The target is region 4 of Sigma-70 from Actinomycetes: MTTVAELLDHGLSDWSHVLAHRADEAVIDAVRARFMGAGVPVELVADTLRDGGAALHQAVASERSDWATPFGGLLAVALLTAEVAAYCSHLVARASAVRSVAVDSLLEDFSAVAVASELGVSRQKVYEIGRGGAKLRDALRQANR

The starting minibinder is: SQEARNKVAAIIFTIGLKTMLEKFSIDQTIEAMDAYVQDSSPETLNIYISGLKEELKEEGEYLSPEQIELINKAIERLKEMLQ

The two are predicted to dock like this:
Amino acid sequence: MTTVAELLDHGLSDWSHVLAHRADEAVIDAVRARFMGAGVPVELVADTLRDGGAALHQAVASERSDWATPFGGLLAVALLTAEVAAYCSHLVARASAVRSVAVDSLLEDFSAVAVASELGVSRQKVYEIGRGGAKLRDALRQANR
Amino acid sequence: SQEARNKVAAIIFTIGLKTMLEKFSIDQTIEAMDAYVQDSSPETLNIYISGLKEELKEEGEYLSPEQIELINKAIERLKEMLQ
């Protein structure tokens, strides 16, 4: 017979994996509790993040009176869409961090005008992005020591 | 060290907000931030606040008025969450 501790550990592992975009364990605990309280299974959260909320958007756009039912109702939809927004924020931050380091590195060999032209942004924006990259690179070096 | 990892997190958070402003309004950016930081520990909120304050101090002469407004609004919102 599986113990309560083993069941909780397994469930927490699934939620911790799906909510890995959250850095703070307190946030993971709170978000998990809200989904569980609304009856939303971890698999539906995973699927919703995987398609970026596309199924939810199509459902609401269908104009069906029962459009929210497949997701567990309106409260479940509100929680799911909030998590999509949080996940998108995480992805933007991750992508932007990588872009900043790349631009900092490009400026070692190319002019800001050339980098700006290739990226379709202003020269001033290239310098801003590059300064962020330099700061991040320094902080990463310190964190890895 | 934990201090260095905290600084990395703060820098990435700040960069992310500024990038969202490239495509979204201040209000949309704050809404996305709110969803991400909801229920964060006070320690995490203070790490983010510190990073945003440092950006104003160190990069203030390079920030646009819209970026300054975003950063100040983000700081205000994060402080409200500490209450």
């Amino acid at each position: 017979m599986t113990t309560v501790a083993e069941l909780l550990d397994h469930g927490l592992s699934d939620w911790s994996h799906v909510l890995a975009h959250r850095a703070d364990e307190a946030v993971i605990d709170a978000v998990r509790a809200r989904f569980m309280g609304a009856g939303v299974p971890v698999e539906l959260v995973a699927d919703t993040l995987r398609d970026g909320g596309a199924a939810l958007h199509q459902a609401v756009a269908s104009e069906r009176s029962d459009w929210a039912t497949p997701f567990g109702g309106l409260l479940a939809v509100a929680l799911l869409t909030a998590e999509v927004a949080a996940y998108c924020s995480h992805l933007v931050a991750r992508a932007s961090a990588v872009r900043s380091v790349a631009v900092d590195s490009l400026l070692e060999d190319f002019s800001a005008v050339a980098v700006a032209s290739e990226l379709g942004v202003s020269r001033q924006k290239v310098y801003e992005i590059g300064r962020g990259g330099a700061k991040l690179r320094d902080a990463l070096r310190q964190a890895n020591r | 060290s934990q201090e260095a990892r905290n600084k990395v997190a703060a820098i990435i958070f700040t960069i992310g907000l500024k990038t969202m402003l490239e495509k979204f309004s201040i209000d949309q950016t704050i809404e996305a931030m709110d969803a991400y930081v909801q229920d964060s520990s006070p320690e995490t909120l203070n790490i983010y606040i510190s990073g945003l304050k440092e950006e104003l101090k160190e990069e203030g002469e390079y920030l646009s008025p819209e970026q300054i407004e975003l950063i100040n609004k983000a700081i205000e919102r994060l402080k409200e969450m500490l209450q």

All structures and effects described here are a structural model's predictions, plausible but untested by experiment.

How does I12L/E22R/Q38R compare with the starting design, our first reference? It is expected to reduce affinity greatly. In binder helix 1, Ile12 rests against the target's Ala93, Ala97 and Leu136, whereas leucine reaches only Leu136. Binder Glu22 forms salt bridges with target Arg99 and Lys125; arginine instead puts like charge near Arg99, as the binder's new loop Arg38 does near target Arg34. Repulsion and poorer packing probably both contribute.

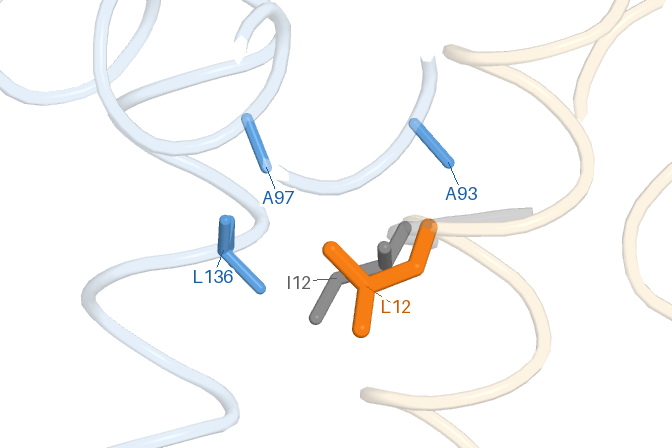
I12L with target Ala93, Ala97 and Leu136; close-ups show the old side chain in gray, the new in orange and target residues in blue. Dashes in these pictures mark polar contacts in a single prediction; a bond that most other predictions lack is treated as absent in the text.

What does A32W/E59Q/Q67F do? This mutant is expected to reduce affinity. Trp32, in binder helix 2, adds packing against target Ser89. However, binder Glu59 in helix 3 gives up its salt bridge to target Arg131, and binder positions 67 and 18 lose their polar links to target Glu128. These losses may outweigh the added packing.

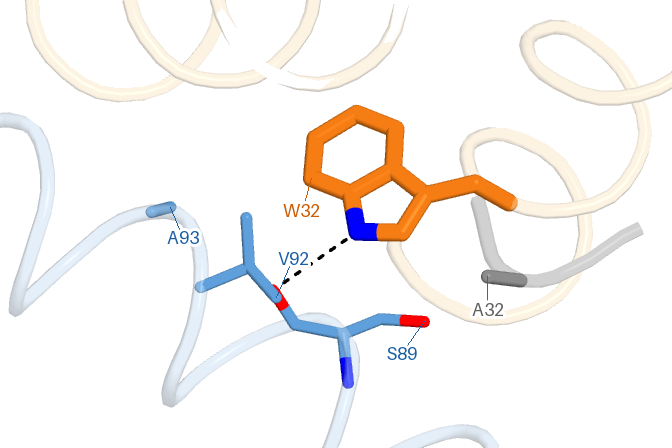
A32W with target Ser89, Val92 and Ala93.

How does I15T/T44K fare? Affinity is expected to fall. Ile15 in binder helix 1 spans target Ser96 and Gly132, but the smaller, more polar threonine touches only Ser96. In helix 3, lysine loses the hydrogen bond from binder Thr44 to target Asp24 and forms no lasting salt bridge in return. Opposite charges evidently need suitable geometry too.

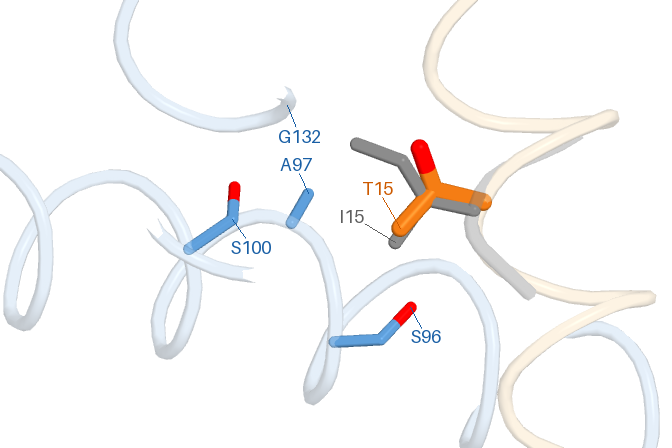
I15T with target Ser96, Ala97, Ser100 and Gly132.

What follows from E22R/A32G/Q38L? The swaps are expected to reduce affinity. Binder Gly32 keeps the backbone hydrogen bond to target Ser89, and binder position 38 still only grazes the target. The likeliest cause is binder Arg22, which turns attraction to target Arg99 and Lys125 into repulsion.

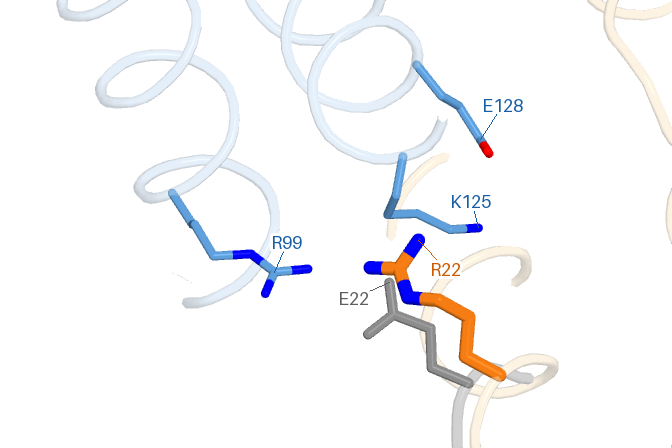
E22R with target Arg99, Lys125 and Glu128.

What about T29A alone? It is expected to enhance affinity, and this mutant becomes the reference. Neither threonine nor alanine at this helix 2 position makes lasting contact with the target, so the contacts do not explain the gain. Alanine's greater preference for helices may steady the binder's fold.

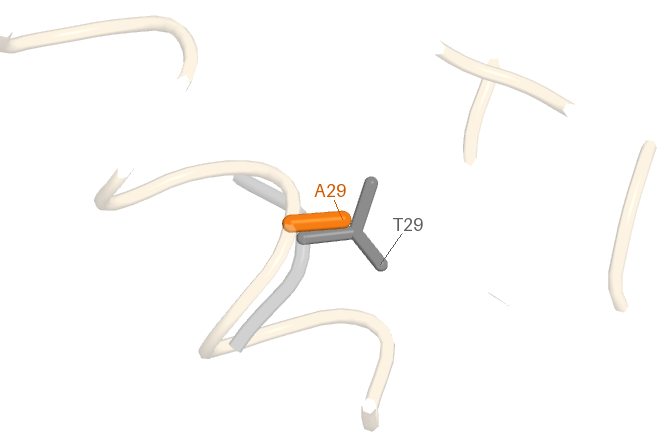
T29A, with no target residue near enough to draw.

How does E22K/A35L compare? A large reduction in affinity is expected. Binder Lys22, like arginine before it, faces the positive target residues Arg99 and Lys125. In helix 2, binder Ala35 fits against target Ala85 and Ala86; leucine loses that fit, although its backbone still bonds to target Arg22. Either swap could contribute.

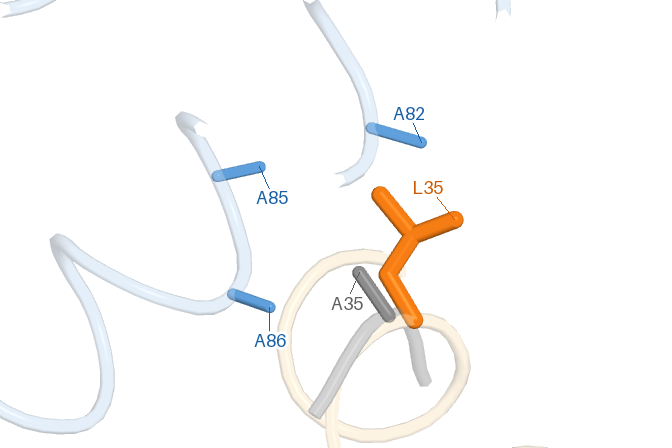
A35L with target Ala82, Ala85 and Ala86.

What is the effect of I11L/Y36L? Affinity is expected to stay about the same, so the reference stands. Leu11 in binder helix 1 covers target Lys135 and Leu136 as isoleucine does. Replacing binder Tyr36 in helix 2 removes a hydrogen bond to the target's His21 backbone and packing against its Ala86 and His90. Gains elsewhere, including a salt bridge from binder Glu59 to target Lys135, may compensate.

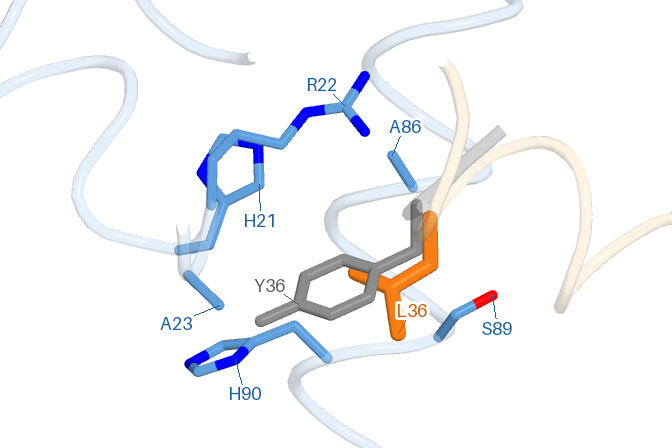
Y36L with target His21, Arg22, Ala23, Ala86, Ser89 and His90.

And I11F/A32M? This pair is expected to reduce affinity. Both larger side chains touch more of the target: binder Phe11 adds Gly132, and binder Met32 lies against Cys88 and Ser89. Yet binder Ile15 loses target Gly132, and binder Glu55 loses its salt bridge to target Lys135, suggesting that the bulk displaces useful contacts.

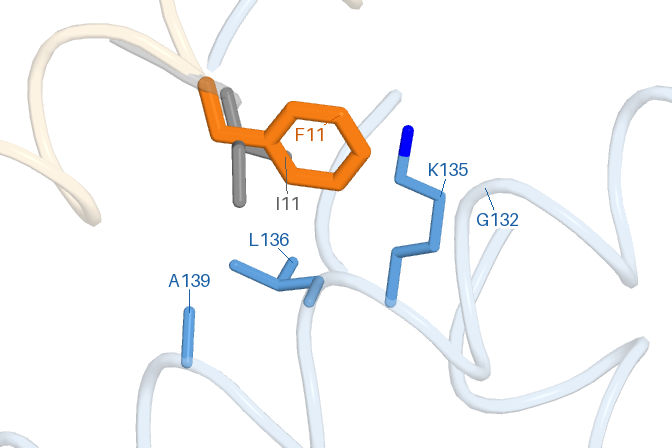
I11F with target Gly132, Lys135, Leu136 and Ala139.

What happens with E22K/A35S/Y36F? It is expected to reduce affinity sharply. The model cannot place this binder reliably, so its new contacts are unknown. The swaps remove the acid that pairs with target Arg99 and Lys125, put a polar group where alanine meets target Ala85 and Ala86, and delete the hydroxyl of binder Tyr36. Their shares cannot be separated.

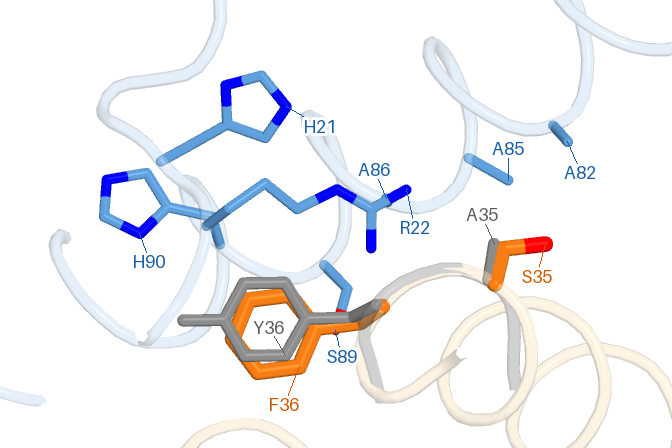
Y36F and A35S with target His21, Arg22, Ala82, Ala85, Ala86, Ser89 and His90.

How does S1Y/E58D/Q67R turn out? Reduced affinity is expected. The binder's first residue hardly meets the target in either form. In helix 3, binder Asp58 keeps glutamate's charge but loses the salt bridge to target Lys135, probably because it is shorter. In helix 4, binder Arg67 replaces a hydrogen bond to target Glu128 with a salt bridge, but also approaches the target's positive Lys125.

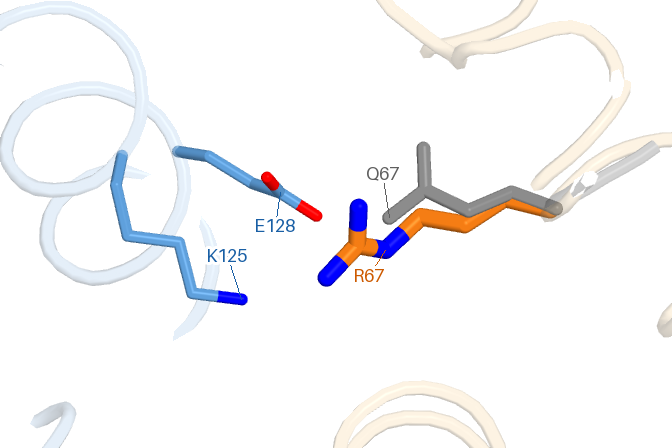
Q67R with target Lys125 and Glu128.

What does Q38A do by itself? It is expected to leave affinity essentially unchanged and is not carried forward. The binder's loop Gln38 only brushes target Val27 and Arg34, while alanine allows a backbone hydrogen bond to target Arg22. Nearby binder residues Tyr36 and Asp39 lose some contacts, perhaps cancelling that gain.

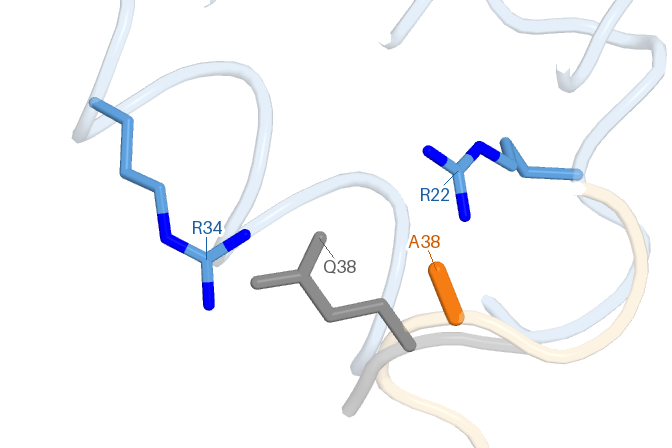
Q38A with target Arg22 and Arg34.

How does V8W compare with the reference? The swap is expected to reduce affinity. Val8 in binder helix 1 nestles against target Ala139 and Leu140. Tryptophan trades Leu140 for target Leu136, and the salt bridge between binder Glu58 and target Lys135 disappears. The large ring seems a poorer fit for this spot.

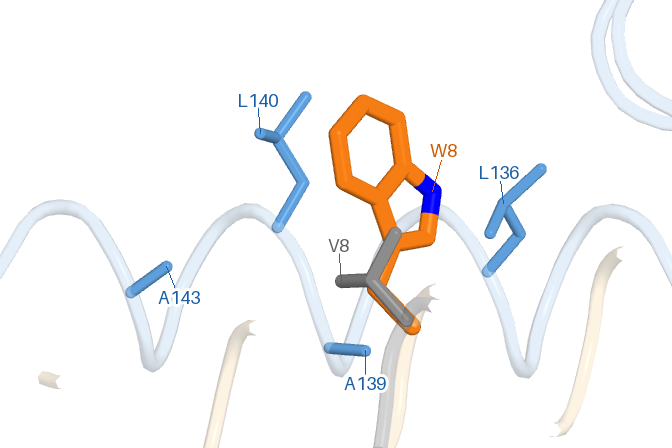
V8W with target Leu136, Ala139, Leu140 and Ala143.

What comes of A35F/E55A? Affinity is expected to drop. Binder Phe35 retains target Ala85 and Ala86 and adds Ala82. In helix 3, though, binder Ala55 cannot keep glutamate's salt bridge to target Lys135, and binder Glu59 also parts from target Arg131. Extra packing again appears not to repay lost charge pairing.

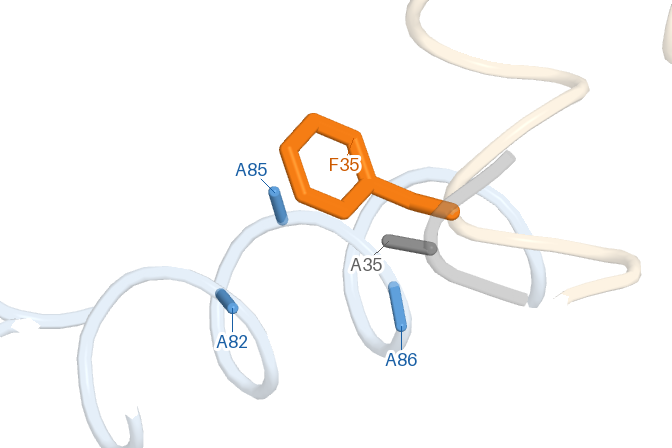
A35F with target Ala82, Ala85 and Ala86.

What about G16L/Q38A? This mutant is expected to enhance affinity and becomes the reference. Gly16 in binder helix 1 scarcely reaches the target, whereas leucine settles against its nonpolar Val92 and Ala93. Binder Ala38 again bonds through its backbone to target Arg22. Since Q38A alone is about neutral, Leu16 probably supplies the gain by filling empty space, even though binder Lys18 loses its salt bridge to target Glu128.

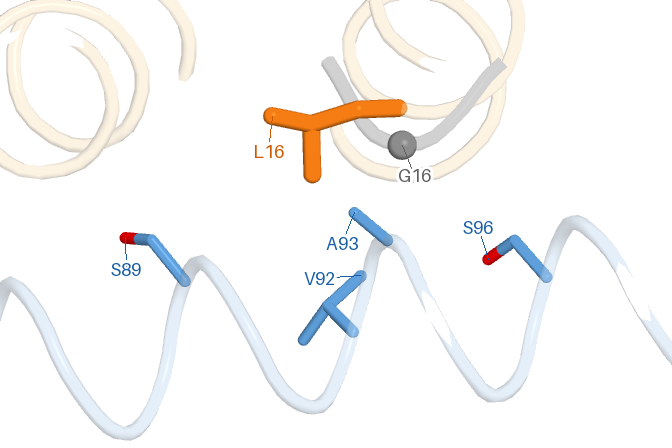
G16L with target Ser89, Val92, Ala93 and Ser96.

How does I15L/F24N/S41P fare? Enhanced affinity is expected, and all three swaps join the reference. Binder Leu15 keeps contact with target Ser96, and loop position 24 makes no lasting contact before or after. Binder Pro41, also in a loop, now leans on target Asp24, to which binder Thr44 regains its hydrogen bond. Binder Thr19 also bonds to target Arg99. Proline may hold its loop in a useful shape, but no swap is isolated.

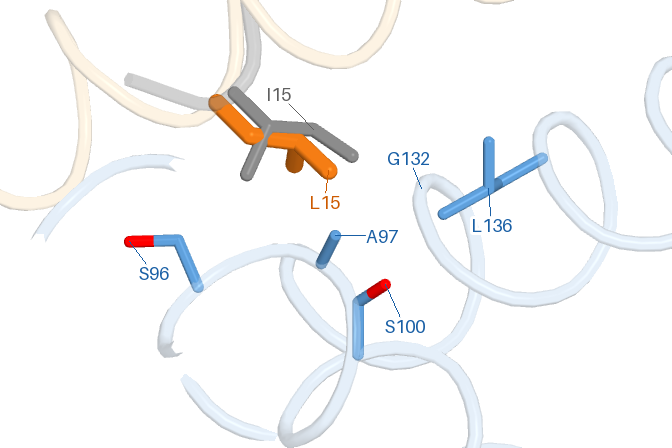
I15L with target Ser96, Ala97, Ser100, Gly132 and Leu136.

What is the effect of I12V/E59F? It is expected to reduce affinity greatly. The shorter binder Val12 keeps target Ala93 and Leu136 but no longer reaches Ala97. Binder Phe59 lies against target Arg131 without the charge needed for the former salt bridge. Both the nonpolar core and its charged edge probably suffer.

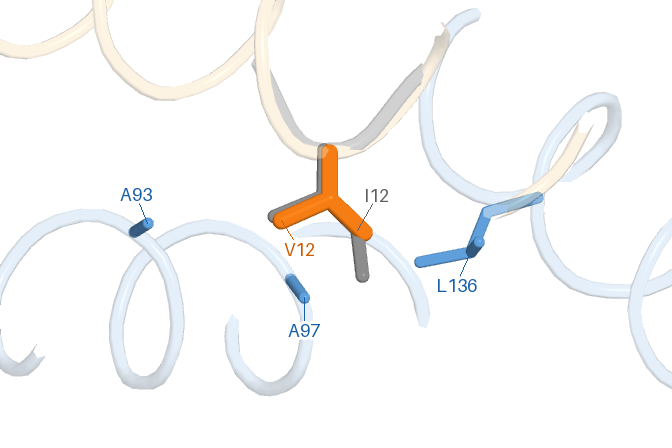
I12V with target Ala93, Ala97 and Leu136.

And D39M? Little change in affinity is expected, and the reference stays. The binder's loop Asp39 forms salt bridges with target Arg22 and Arg34 and touches Val27. Methionine instead lies along the target's Ala30, Val31 and Arg34, apparently an even exchange of charge pairing for nonpolar contact.

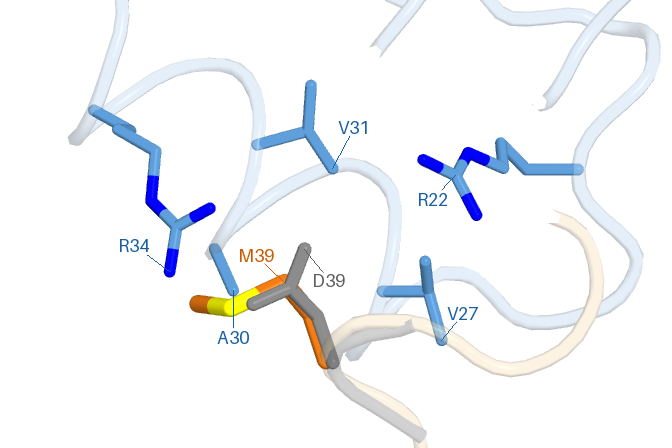
D39M with target Arg22, Val27, Ala30, Val31 and Arg34.

What does L16N/E58N do? A steep reduction in affinity is expected. Binder Asn16 still touches target Val92 and Ala93, but burying a polar amide there is probably costly, and binder neighbors Ile12, Leu15 and Thr19 each lose packing. Meanwhile, neutral binder Asn58 forfeits the salt bridge to target Lys135.

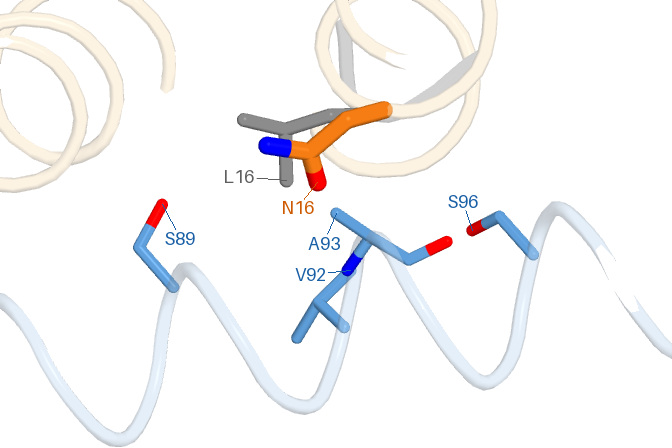
L16N with target Ser89, Val92, Ala93 and Ser96.

The best design overall carries I15L/G16L/F24N/T29A/Q38A/S41P. Its interface is modelled with confidence, and its swaps together are expected to enhance affinity greatly over the start. Its sequence is: SQEARNKVAAIIFTLLLKTMLEKNSIDQAIEAMDAYVADSPPETLNIYISGLKEELKEEGEYLSPEQIELINKAIERLKEMLQ

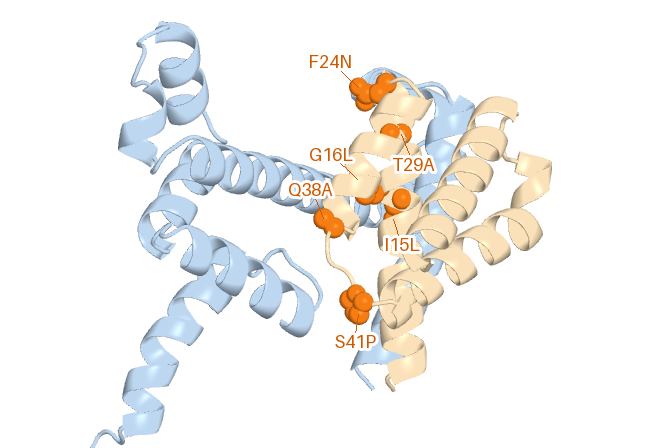
The final complex, with the target pale blue, the binder pale orange and side chains that differ from the start as orange spheres.

For this target, the predictions favor a binder whose first helix presents medium-sized nonpolar side chains: Val8 against target Ala139 and Leu140, isoleucine or leucine at 11 and 15, Ile12 against target Ala93, Ala97 and Leu136, and Leu16 against target Val92 and Ala93. Around this core they favor glutamates, with binder position 22 facing target Arg99 and Lys125, 55 and 58 facing Lys135, and 59 facing Arg131. The preferred binder also has alanines at 29, 32 and 35, Pro41 and Thr44 beside target Asp24, and Gln67 beside target Glu128. Binder positions 36 and 39 appear more tolerant, accepting leucine and methionine respectively.

The predictions disfavor positive charge at binder position 22, shortened or neutralized interface glutamates, polar residues at 15 or 16, and aromatic bulk at 8 or 11. Most of these lessons come from combined swaps and remain inferences, but they suggest adding packing where space is empty while preserving the glutamates' salt bridges.